# Side-chain changes in a nanobody against a DUF6898 protein

The starting design was a 120-residue nanobody modelled against the strands and loops of a DUF6898 domain-containing protein from a Rhodospirillales bacterium. All structures and binding changes described here were computed, and none was observed experimentally.

Target sequence: MEYKNVKLRKVYFEFHQVGRARKCVAIDPITGREITMVCAPGYSVSALKKMAARKLAYVIWKDREKRRQT

Starting nanobody: QVQLQESGGGLVQAGGSLRLSCAASGRLSSNALMAWFRQTPGKEREFVAAIRLSGGTTLYADSVKGRLTISRGNAKNTVSLQMNVLKPDDTAVYYCAAREGPEPSYYRYWGQGTQVTVSS

Co-folded model of the target and the binder:
Amino acid sequence: MEYKNVKLRKVYFEFHQVGRARKCVAIDPITGREITMVCAPGYSVSALKKMAARKLAYVIWKDREKRRQT
Amino acid sequence: QVQLQESGGGLVQAGGSLRLSCAASGRLSSNALMAWFRQTPGKEREFVAAIRLSGGTTLYADSVKGRLTISRGNAKNTVSLQMNVLKPDDTAVYYCAAREGPEPSYYRYWGQGTQVTVSS
């Protein structure tokens, strides 16, 4: 999964039920960064994983941009 | 401040086993992620395995899956890497790393490394 110059080779996922909400956690083991995404209804597990992994790549890119600008 | 200390490295023949340990001095949150990386001279540091201290989620590089096992150690804030069926290609300095909570955290703490040498 990619976002700009961020390329994630392997992303790990956890799914949790938190009250009425279902959440997907995506973890990049190389950097240690993770994100949590609320699972929208009507999406397959495969689609939710792709969405979470892309968000993770975006967040890693965004973090790197903040460091470059400071 | 957290300091990480690796132990358990050494010389072993191919096909053999080793058990590495990493102990954290200081406080890590229960959501911490602890990981093993390895590096050979002239190459980039390579991810090996990681574990979430709370709940025990484990992550493995494809190159080591099935041969290496990461687990939480018996002592608090300790992780172990059980290494079985070792190959000469597993020869490297093994580093322990730790990340505090999940946001916005990256591996912040690194150990000094422990040498693993696998002879044919």

Both chains are numbered sequentially, without an antibody numbering scheme. Nanobody residues F37, F47, L59 and Y107 gathered around target P29 and I30, while R52, T57 and R99 engaged the target's acidic E14 and E34. Nanobody Y106 reached D63 on a target helix. In the framework, Y60 formed a backbone hydrogen bond with target Y12, and D62 paired with target K10.

## R52->E + T58->K + Y107->F

This variant was a far poorer predicted binder than the starting design, with no reliable placement on the target. Glutamate put a negative charge where R52 had formed salt bridges with target E14 and E34, and phenylalanine lacked the hydroxyl of Y107, a residue hydrogen-bonded to the target's P29 backbone. Charge repulsion was a plausible cause, but no change was isolated.

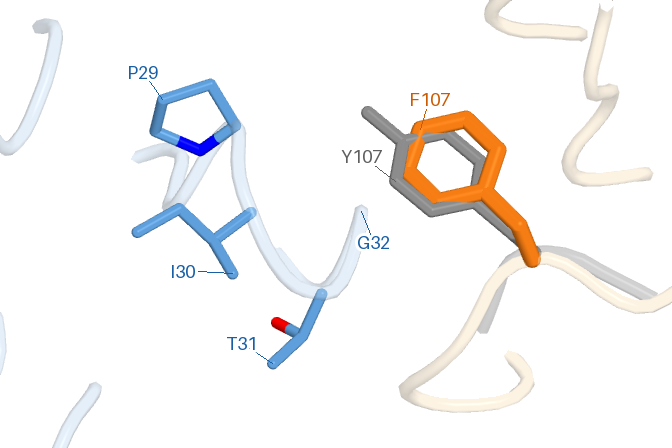
Y107->F overlaid on the earlier pose beside target P29, I30, T31 and G32, with the old side chain gray, the new one orange and target residues blue. Dashes in these pictures mark polar contacts in a single prediction; the description keeps to bonds found in a majority of the models.

## G55->S

The change was predicted to be tolerated. Neither glycine nor serine kept a consistent contact with the target from this CDR2 position, and the starting design remained the current lead.

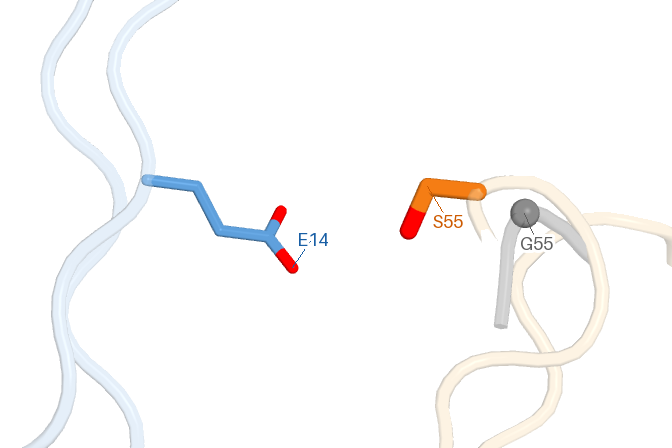
G55->S near target E14.

## L33->V + L59->V

Together these changes were predicted to be severely damaging, and no dependable complex emerged. Nanobody L59 had rested against target Y12, I27 and P29, while L33 in CDR1 had grazed target I27 and G32. The shorter valines may have left this hydrophobic patch poorly filled.

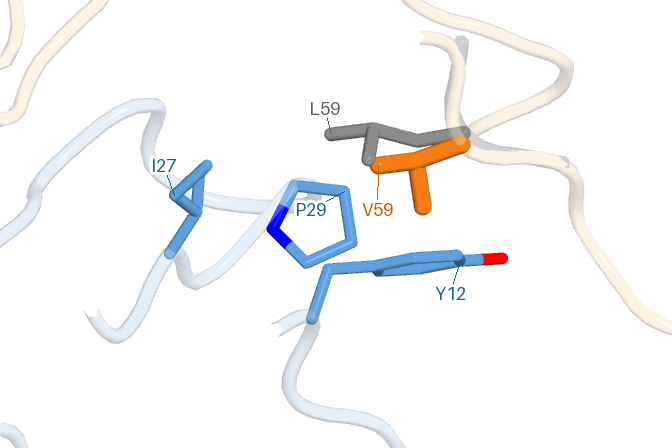
L59->V overlaid on the earlier pose beside target Y12, I27 and P29.

## Y106->W

Tryptophan gave a poorer predicted binder. In CDR3, Y106 had lain against target T31, R33 and D63 and hydrogen-bonded to D63. The larger ring kept T31 and reached R67 but lost R33 and D63. Nanobody S105 gained a hydrogen bond to D63, which apparently did not compensate.

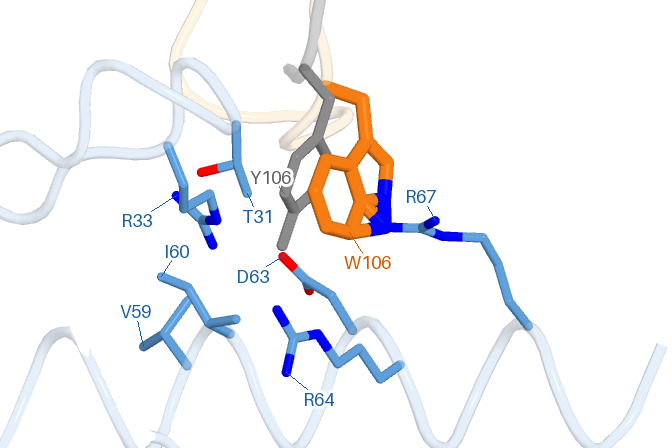
Y106->W among target residues including T31, R33, D63 and R67.

## L33->Q

This change was predicted to be highly damaging, leaving the nanobody's position uncertain. Leucine's faint contacts with target I27 and G32 did not explain so large an effect. It may instead have supported the nanobody's own loops in a way that polar glutamine could not.

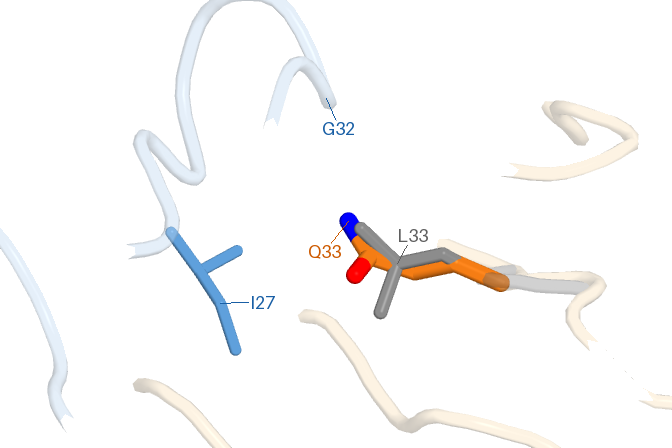
L33->Q overlaid on the earlier pose near target I27 and G32.

## T57->H + P104->S

The pair was predicted to be advantageous and became the current lead. Histidine preserved threonine's close contact and hydrogen bond with target E14, while position 104 had no lasting target contact as either residue. The contacts therefore did not explain the gain or show which change supplied it.

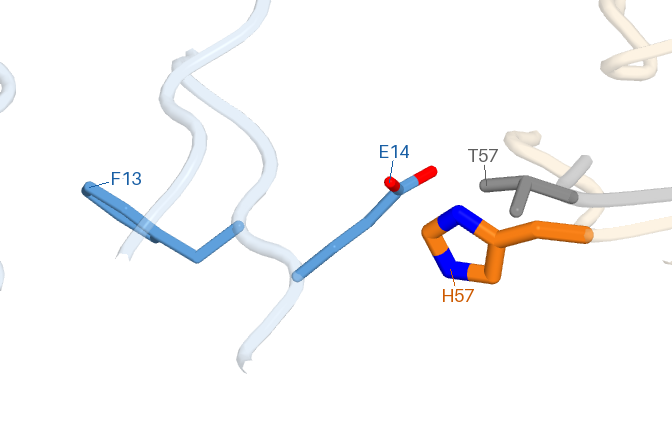
T57->H beside target F13 and E14.

## R52->Q

Glutamine produced a much poorer predicted binder than the current lead, without a trustworthy pose. It can donate hydrogen bonds but lacks the charge with which R52 bridged target E14 and E34. Made alone, this change suggested that the acidic pair needed a positive partner.

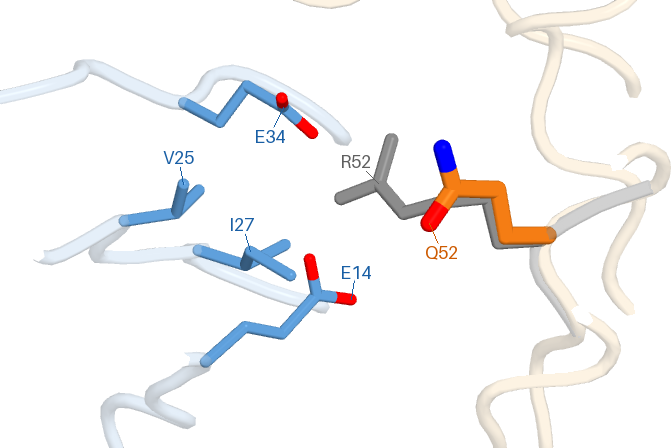
R52->Q overlaid on the earlier pose near target E14, V25, I27 and E34.

## L33->F + S104->T + S105->A

The combination was predicted to be severely damaging, and the complex could not be modelled with confidence. Nanobody S104 had made no persistent target contact, and S105 had only brushed target G32 and R33. Phenylalanine may have crowded the space occupied by nanobody L33, although the serine changes could also have contributed.

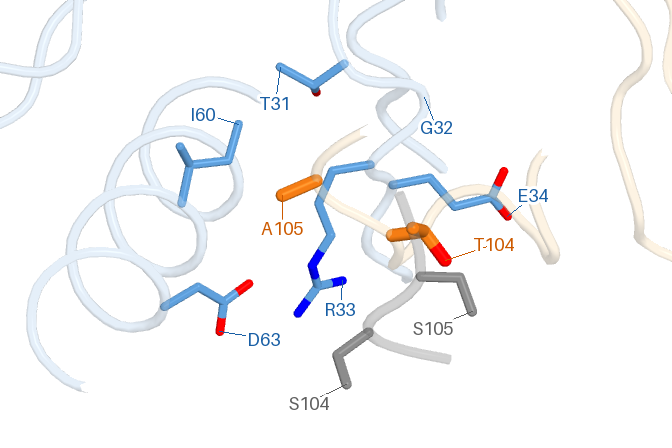
S105->A and S104->T overlaid on the earlier pose near target residues including G32, R33 and D63.

## S105->T

Adding a methyl group here was predicted to be damaging. Threonine touched target G32 and R33 as lightly as serine had, so the contacts offered no explanation. Its branched side chain may have constrained CDR3 unfavorably.

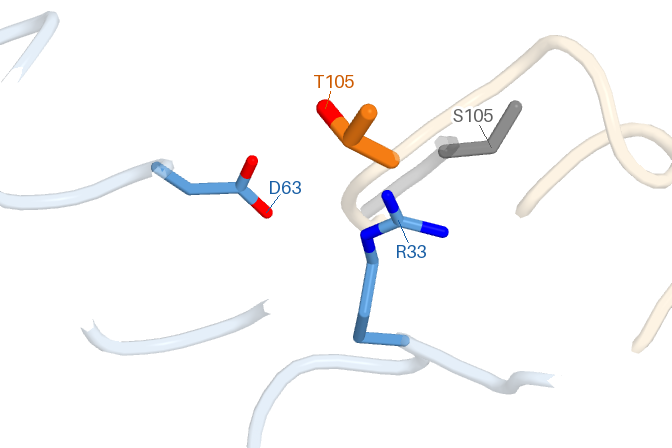
S105->T near target R33 and D63.

## L59->M

Methionine made a better predicted binder and was carried forward. In the current lead, L59 had contacted target Y12 and I27 but no longer P29. M59 reached all of them, and nanobody F47 gained contact with target I30. A longer, flexible hydrophobic side chain probably fitted this patch more closely.

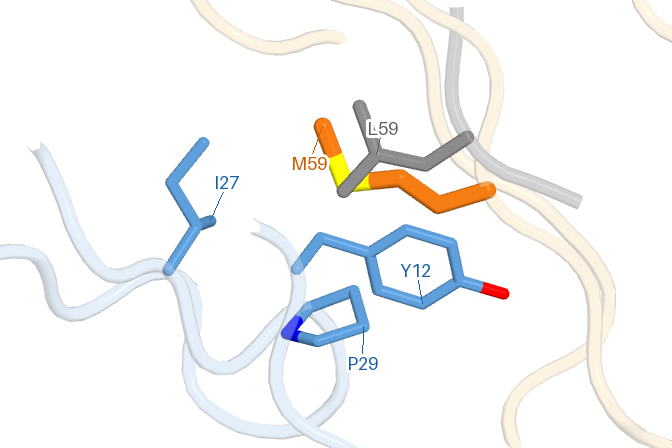
L59->M against target Y12, I27 and P29.

## Y106->F + Y107->W

This variant was a poorer predicted binder than the new lead. F106, lacking a hydroxyl, lost the hydrogen bond to target D63 and exchanged tyrosine's contacts for R67. W107 still hydrogen-bonded to the target backbone, but its close packing along P29 to G32 shrank to G32. Nanobody F47 and M59 also lost target I30 and P29, respectively, suggesting a looser fit around the loop.

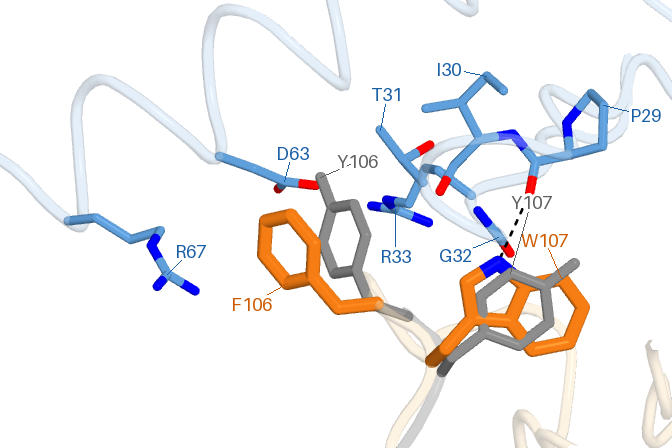
Y107->W and Y106->F beside target P29 to R33, D63 and R67.

## T58->S + Y106->F + Y107->W

With serine added at 58, the same aromatic changes were again predicted to be damaging. S58 gave up threonine's marginal contact with target Y12, F106 again moved to target R67, and W107 lay against target T31 and G32. Nanobody F47 traded target I30 for Y12, and M59 lost target P29. The lead kept both tyrosines.

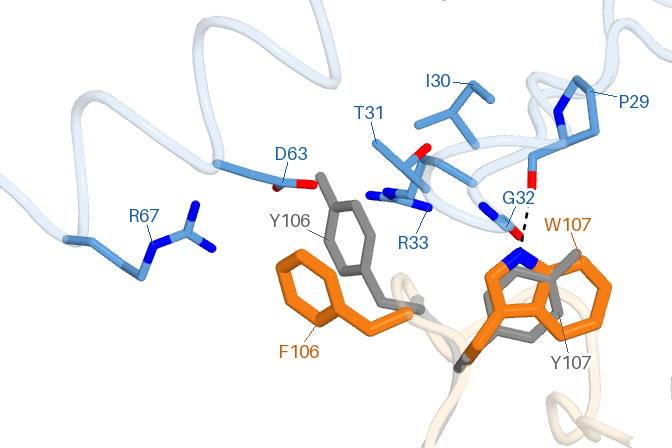
Y107->W and Y106->F in this variant, with target P29 to R33, D63 and R67.

## R52->Y + M59->Y

These changes yielded a far poorer predicted binder. Y59 retained methionine's contacts and added a hydrogen bond to target E14, while Y52 met target I27 and hydrogen-bonded to E34. However, arginine's salt bridges disappeared, and CDR3 lost contacts with target T31, R33 and E34. As with R52->Q, neutral hydrogen bonding seemed a weak substitute for charge, though Y59 may have shared responsibility.

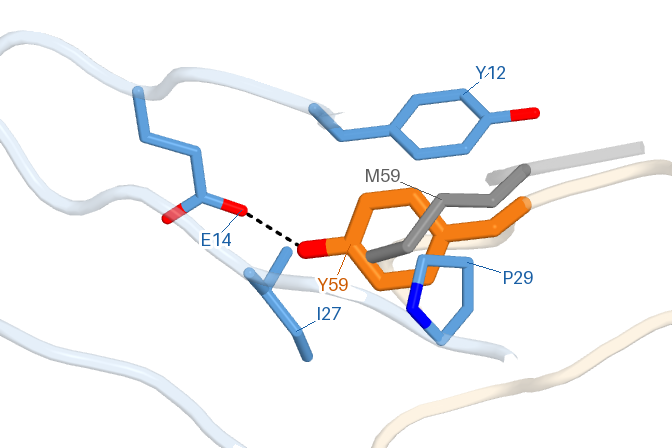
M59->Y beside target Y12, E14, I27 and P29.

## S105->T + Y106->P + Y107->T

This CDR3 variant was predicted to be highly damaging and had no well-defined binding position. It removed the rings that covered target P29 to R33, introduced a backbone-restricting proline and included S105->T, already unfavorable alone. Any of these could have contributed.

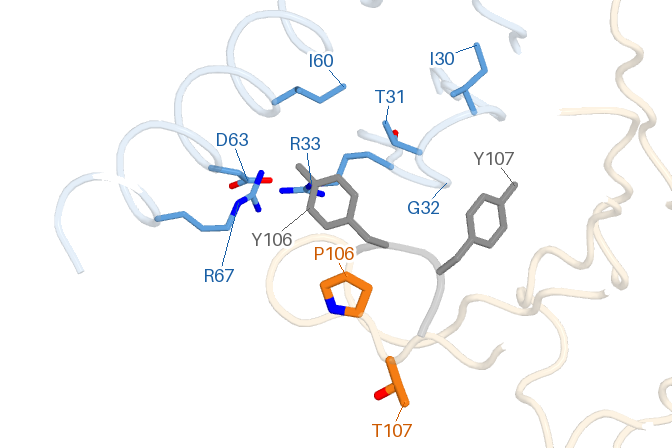
Y106->P and Y107->T overlaid on the earlier pose near target residues including I30, T31, R33 and D63.

## G55->S + R99->A + P102->Q

The set was predicted to be advantageous and became the current lead. Nanobody R99 had formed a salt bridge with target E34 and a hydrogen bond to the G32 backbone, whereas alanine merely skimmed G32. S55 and Q102 gained faint contacts with target E14 and E34, respectively.

These contacts did not explain the improvement. In the resulting complex, however, nanobody E103 lay against target I35 and hydrogen-bonded to the T36 backbone, so CDR3 may have settled differently. G55->S had been neutral earlier, but no single change could be credited.

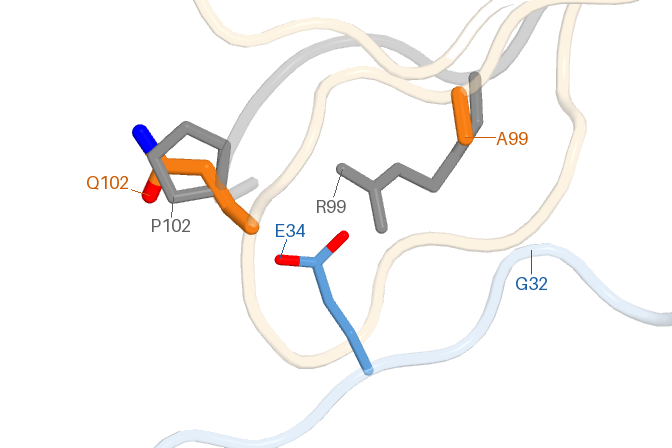
R99->A and P102->Q near target G32 and E34.

## G101->S + S105->G

These changes were predicted to be tolerated but were not carried forward. S101 lost glycine's slight contact with target E34, while G105 still skirted target G32 and R33 but no longer E34. Such peripheral contacts appeared to matter little.

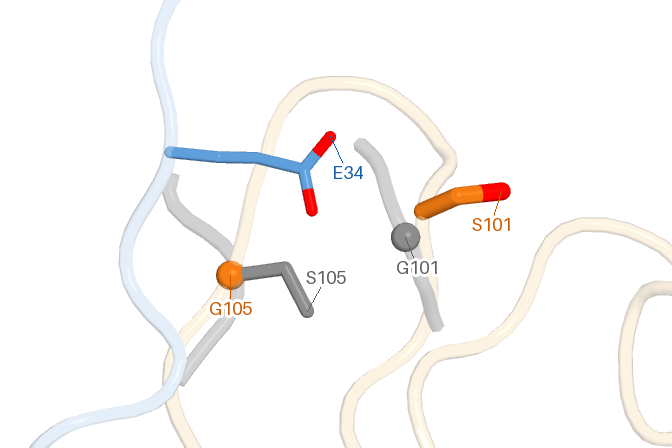
S105->G and G101->S near target E34.

## The final design and what the target favors

The best design carried G55->S + T57->H + L59->M + R99->A + P102->Q + P104->S. It was a far better predicted binder than the start, with a confidently modelled interface.

Final nanobody: QVQLQESGGGLVQAGGSLRLSCAASGRLSSNALMAWFRQTPGKEREFVAAIRLSSGHTMYADSVKGRLTISRGNAKNTVSLQMNVLKPDDTAVYYCAAAEGQESSYYRYWGQGTQVTVSS

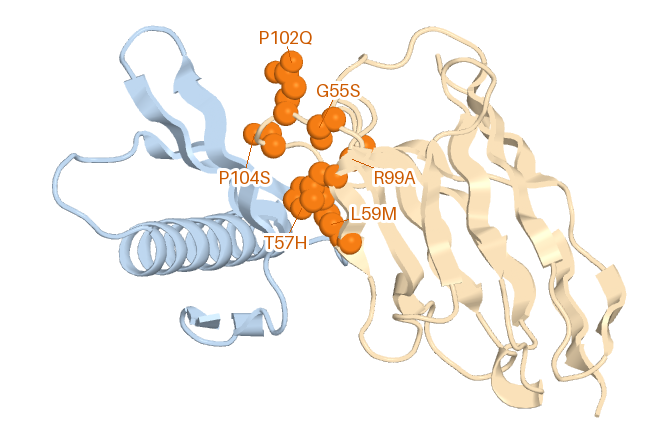
The final complex, with the target pale blue, the nanobody pale orange and side chains differing from the start as orange spheres.

The predictions favored a positive side chain at nanobody position 52, where arginine bridged target E14 and E34, with H57 also bonding to E14. The salt bridge from R99 was dispensable, at least alongside its accompanying changes. Target Y12, I27, P29 and I30 suited hydrophobic partners, with methionine preferred to leucine at nanobody position 59 and F37 and F47 alongside. Tyrosines were favored at 106, for bonding to target D63, and at 107, for covering the target's P29 to G32 loop.

The predictions argued against removing the charge at nanobody position 52, replacing the paired tyrosines or placing threonine at 105. They also favored keeping nanobody L33: despite its slight contact with the target, every variant that replaced it was a far poorer predicted binder.